# Side-chain recognition between a minibinder and YktA

The target is the UPF0223 protein YktA from Bacillus subtilis: MEYQYPMNEDWTTEEAVDVIAFFQQVELAYEKGADREELLKAYRRFKEIVPGKAEEKKLCGEFEEQSTYSPYRTVKQARESDHAKIKM

The starting design is a helical minibinder of 93 residues: SKVAEIEERLGRKLRILIAQVFHFVANKKPGLRKKVDKLLDKVMAIVDAGEEAKFAELVKEQENEDLRELVQFAASQYALFLKAKAKEVAELN

Co-folded model of the target and the binder:
């Protein structure tokens, strides 16, 4: 199923790209496996752009609704795992 | 074939993503819409032909910073697409 990434019109183009990069790491984790360090790096950048918990929940919820992939569970696994590859 | 299926699926994701970001910029800066649309056509032609080296030339041609960033974004996404395709093809064996 094709879907579009959640967007906030207030972001710069660079910020929008970096948010998409985080969601792409989540996709990779569910599909073929994501590098743990790259995933966490993308999440840290995502949190710089979206520091508020309410907006994070909204964006991640919109993404999960369309993709069926959970950014929350993916980040939790990456933080808790001692494996270099995160496969959901 | 399985390779063709992988390429088609990943290629669709790549094209949707590129278009979404291009339209994001066009919507924020309506005065650039015609230029963004023309640039998107050029980017898609490069993607369709698999001519990755042409992205660098196209970047250098852009006088406008927003348009330059869009081509740089497209180039980076194409490189990721190639890496993802290579990984999936290798895993077929």

The site on YktA combines an N-terminal loop, from Glu2 to Thr12, with a helical surface running from Thr13 to Lys32. It offers exposed backbone, several acidic side chains and a nonpolar patch around Ala16, Val17 and Ile20. The binder's first helix lies along the loop and reaches this patch, while its fourth helix meets the helical surface.

All structures and binding changes described here are computed predictions, not measurements.

## 1. Ile16Ser/Lys87Glu

Against the starting design, Ile16Ser/Lys87Glu is predicted to give a far better binder. In the first helix, Ser16 rests against target Glu2 as isoleucine did, and a small hydroxyl may suit this polar neighbour better. Binder position 87, in the fourth helix, makes no lasting contact with either charge.

Elsewhere, binder Phe24 reaches target Asn8 and binder Asp66 hydrogen-bonds to target Thr13, although binder Glu69 approaches the like-charged target Glu14 and binder Lys13 loses its salt bridge to target Glu31. Neither mutation can be credited alone, and both are carried forward.

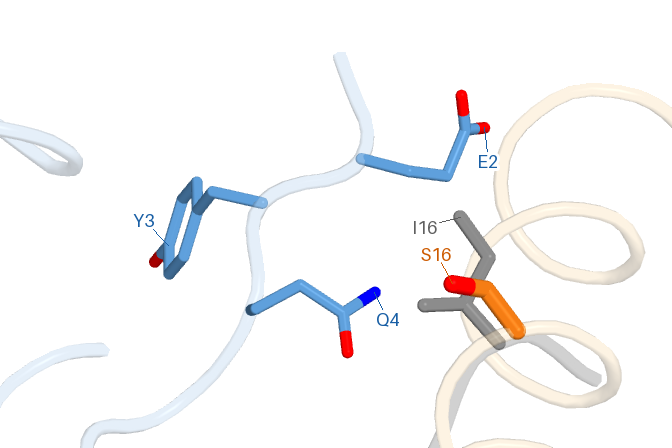
Ile16Ser beside target Glu2, Tyr3 and Gln4, with the old side chain gray, the new one orange and target residues blue. These views use one predicted model apiece and draw its polar contacts as dashes; a bond that most other predictions lack is treated as absent in the text.

## 2. Glu91Asp

The predicted effect of Glu91Asp on binding is neutral. Near the end of the fourth helix, either acid forms a salt bridge with target Lys32, whose flexible side chain can presumably accommodate the shorter partner. The binder keeps Glu91.

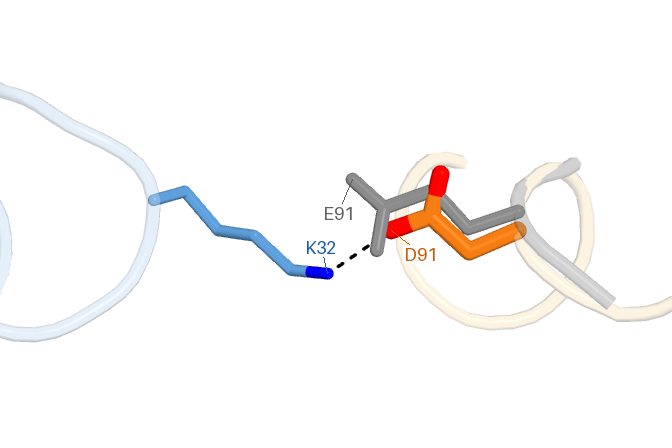
Glu91Asp beside target Lys32.

## 3. Asp66Tyr

Asp66Tyr leaves the design a weaker binder in the model. Aspartate, in the fourth helix, hydrogen-bonds to target Thr13, whereas tyrosine only grazes it. The salt bridge from binder Arg12 to target Glu2 also disappears. The long aromatic side chain may be unable to place its hydroxyl where the threonine can use it. Asp66 stays.

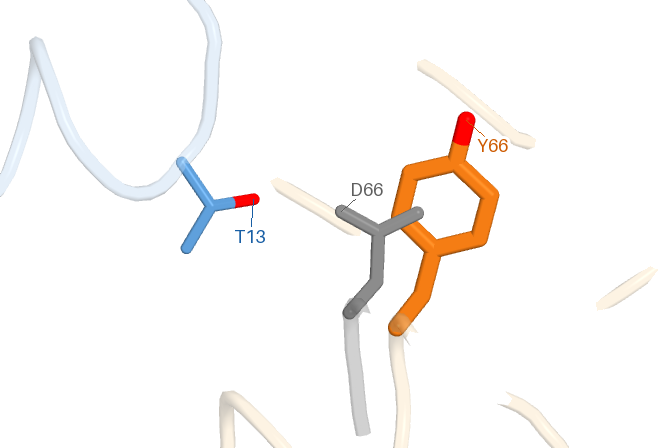
Asp66Tyr beside target Thr13.

## 4. Leu17Thr

Leu17Thr is expected to strengthen the complex. Leucine in the first helix lies against target Tyr5 and Ile20, and threonine keeps only the tyrosine contact. One turn away, however, binder Lys13 gains a hydrogen bond to target Tyr5 and a salt bridge to target Glu27. The smaller residue may give the lysine room to reach these partners, apparently outweighing losses that include the bond from binder Asp66 to target Thr13. This candidate becomes the best design so far.

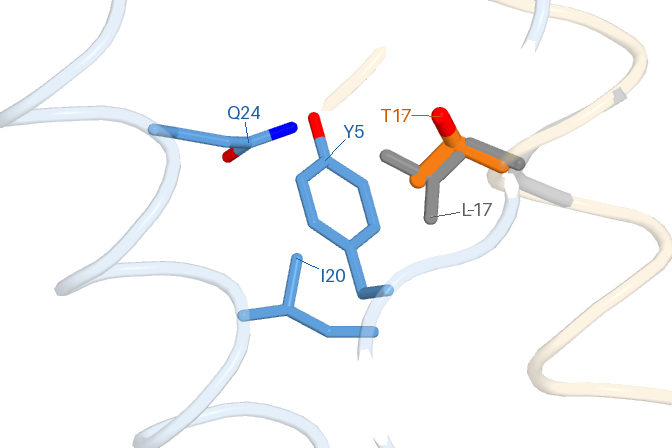
Leu17Thr with target Tyr5, Ile20 and Gln24.

## 5. Glu69Ile

Against the best design so far, Glu69Ile is predicted to give a slightly better binder. Glutamate in the fourth helix only brushes target Thr13 and Glu14, while isoleucine settles against both. Binder Asp66 regains its hydrogen bond to target Thr13, and binder Lys28 adds one to the backbone of target Asp10. Closer packing and the removal of a negative charge near an acid plausibly account for the small gain. Ile69 is carried forward.

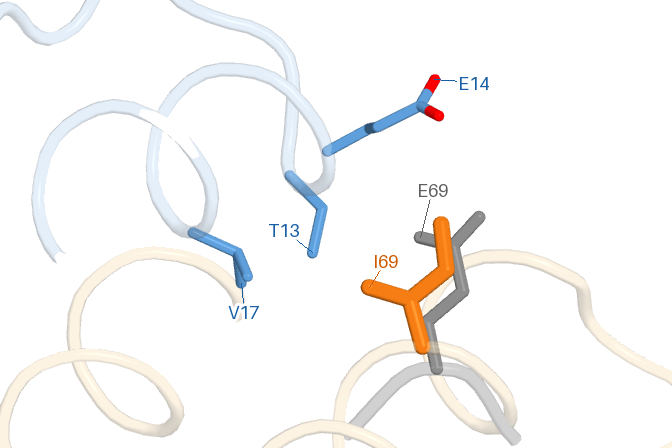
Glu69Ile with target Thr13, Glu14 and Val17.

## 6. Leu80Arg

The computed effect of Leu80Arg on binding is neutral. Leucine in the fourth helix scarcely reaches target Gln24. Arginine lies along that residue, hydrogen-bonds to its backbone and forms a salt bridge with target Glu27, while binder Ser16 loses a hydrogen bond to target Gln4. The new interactions may only repay the cost of ordering and desolvating a long, charged side chain. Leu80 is retained.

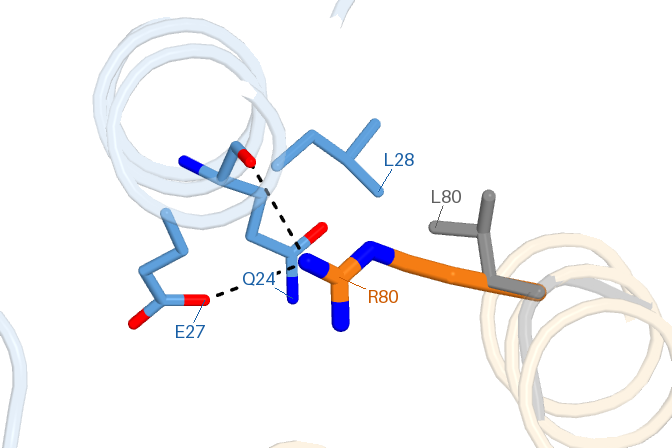
Leu80Arg with target Gln24, Glu27 and Leu28.

## 7. Arg12Tyr/Lys28Asn

Arg12Tyr/Lys28Asn leaves the design about as good a binder in the model. Both positions belong to the first helix. Tyr12 replaces a salt bridge to target Glu2 with packing. Lys28 hydrogen-bonds to the backbone of target Glu9, Asp10 and Trp11, whereas the shorter Asn28 bonds only to Glu9 and rests against it. New contacts elsewhere, including binder Leu70 against target Thr13, may compensate, though the two mutations cannot be judged separately. Neither is kept.

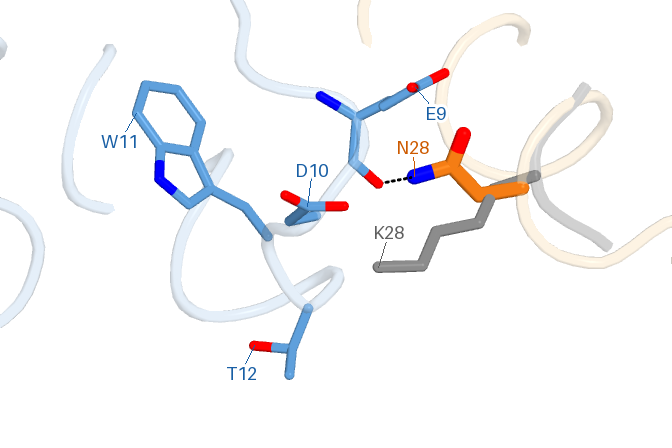
Lys28Asn with target Glu9, Asp10, Trp11 and Thr12.

## 8. Gln20Ala

Gln20Ala is expected to weaken the complex. Glutamine extends from the first helix across target Gln4 and Tyr5 and hydrogen-bonds to the Tyr5 backbone. Alanine has neither the reach nor the side-chain amide, and makes only glancing contact with target Gln4 and Met7. Binder Ser16 and Thr17 also lose their hold on the loop, suggesting that the glutamine positions this stretch of the target for its neighbours. Gln20 stays.

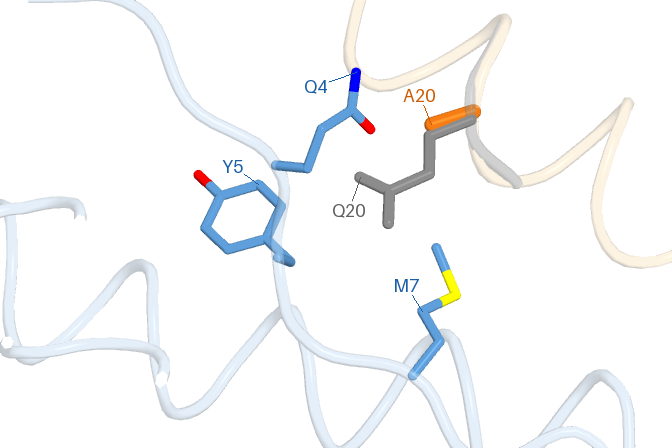
Gln20Ala with target Gln4, Tyr5 and Met7.

## 9. Ile69Thr

Against the best design so far, Ile69Thr is predicted to leave binding essentially unchanged. Threonine covers target Thr13 and Glu14 as isoleucine does. Both side chains are uncharged and branched at the beta carbon, which may matter more here than strong hydrophobicity. The binder keeps Ile69.

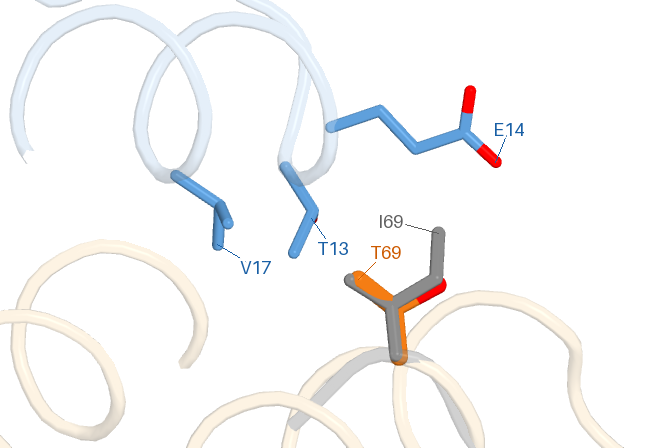
Ile69Thr with target Thr13, Glu14 and Val17.

## 10. Asp66Ser/Phe81Leu

The modelled effect of Asp66Ser/Phe81Leu on binding is neutral. Serine preserves the hydrogen bond to target Thr13 and also nestles against it, so that bond does not appear to need a charge. Farther along the fourth helix, neither residue at position 81 has a persistent target contact. The pair is not adopted.

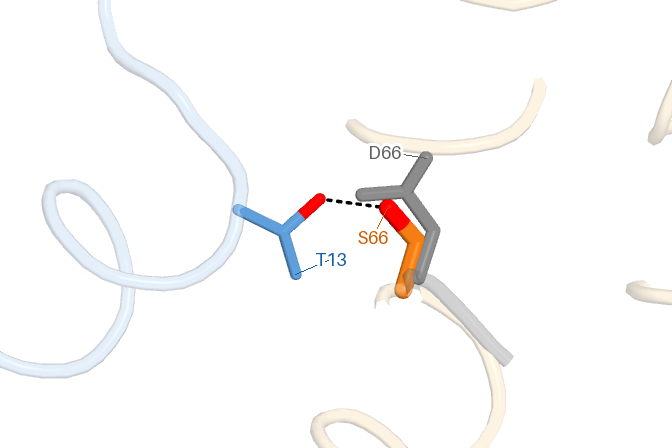
Asp66Ser beside target Thr13.

## 11. Val25His

Val25His leaves a design predicted to bind about equally well. Valine in the first helix sits against target Thr13, whereas histidine hydrogen-bonds to it. Binder Asp66 loses its own bond to that threonine, so one polar partner may simply be replacing another. Val25 remains.

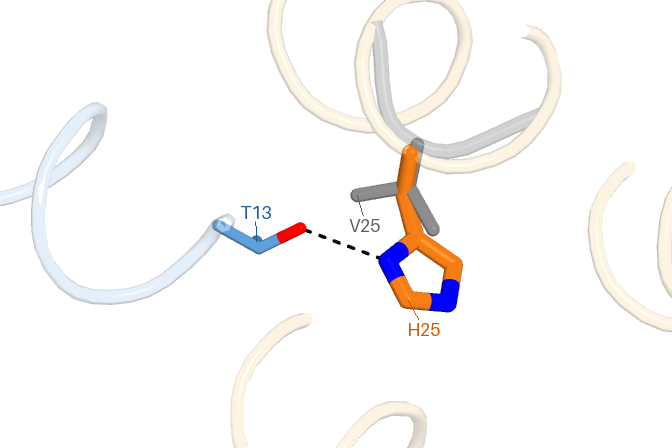
Val25His beside target Thr13.

## 12. Asp66His

Asp66His is expected to leave the strength of the complex about the same. Like aspartate and serine, histidine hydrogen-bonds to target Thr13. A ring is therefore tolerated here, and tyrosine's difficulty more likely lies in its length and the placement of its polar group. Asp66 is retained.

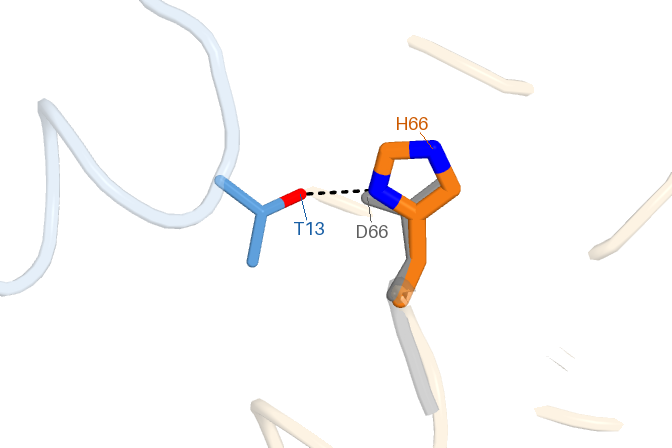
Asp66His beside target Thr13.

## 13. Ala45Asp/Ala56Glu

Against the best design so far, Ala45Asp/Ala56Glu is predicted to make little difference to binding. These positions lie in the binder's second and third helices and have no sustained target contact before or after mutation. Some contacts with the target's N-terminus shift, but the added acids are probably too remote to matter. Neither is carried forward.

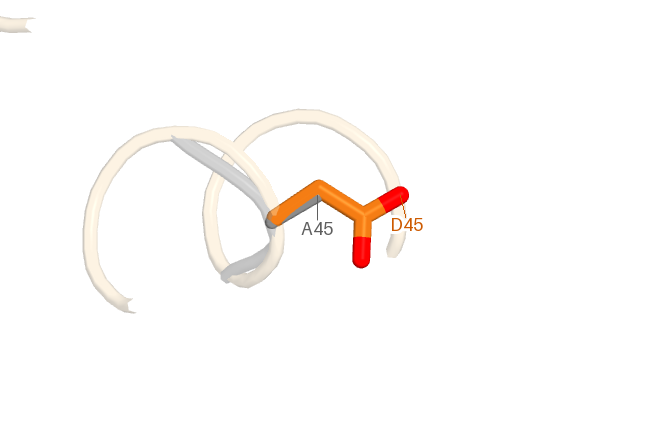
Ala45Asp, with no target residue close enough to be drawn.

## 14. Gln77Asn/Glu88Tyr

The predicted effect of Gln77Asn/Glu88Tyr on binding is neutral. Both fourth-helix positions keep their roles: the shorter amide still hydrogen-bonds to target Gln24, and tyrosine lies against target Lys32 as glutamate did. These preserved contacts probably explain the similar result, and the pair is not adopted.

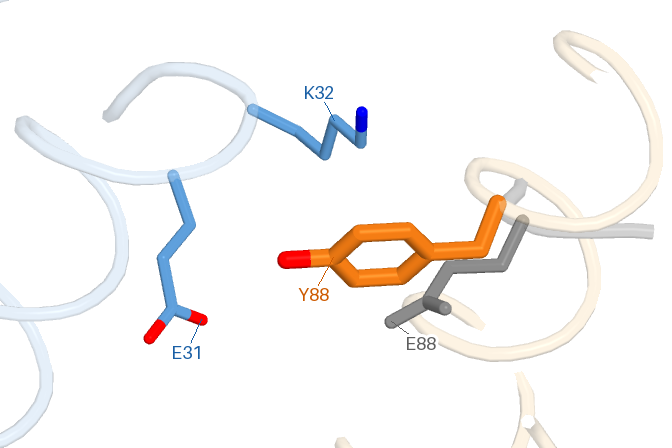
Glu88Tyr with target Glu31 and Lys32.

## The final design and what YktA asks of a binder

The best design overall is candidate 5, which carries Ile16Ser/Leu17Thr/Glu69Ile/Lys87Glu and is predicted to bind far better than the starting design.

Its sequence is: SKVAEIEERLGRKLRSTIAQVFHFVANKKPGLRKKVDKLLDKVMAIVDAGEEAKFAELVKEQENEDLRILVQFAASQYALFLKAKAEEVAELN

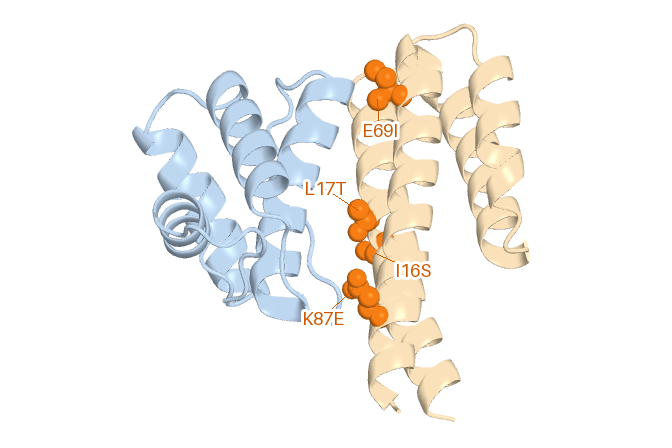
The final complex, with the target pale blue, the binder pale orange and side chains that differ from the start shown as orange spheres.

Along the target's loop, the predictions favor a largely polar face on the binder's first helix. Binder Gln20 supplies an amide that reaches the backbone of target Tyr5. Threonine is preferred to leucine at binder position 17, possibly because it lets binder Lys13 engage target Tyr5 and Glu27. Binder Ser16 belongs to the largest predicted gain, though only in company with Glu87. Binder Phe24 covers target Met7, Glu9, Trp11 and Ala16, and Phe73 in the binder's fourth helix covers target Val17 and Ile20. Neither ring is varied, so their importance is inferred from contacts alone.

Around target Thr13 and Glu14, the predictions mildly favor an uncharged, branched residue at binder position 69, either isoleucine or threonine. At binder position 66 they accept aspartate, serine or histidine, each able to hydrogen-bond to target Thr13. Toward target Gln24 and Lys32, binder positions 77, 88 and 91 tolerate replacements that preserve their contacts, and extra polar contacts from position 80 bring no predicted benefit.

The binder changes to avoid, on these predictions, are trimming Gln20 to alanine, placing tyrosine at position 66 and, less strongly, facing target Glu14 with a glutamate at position 69.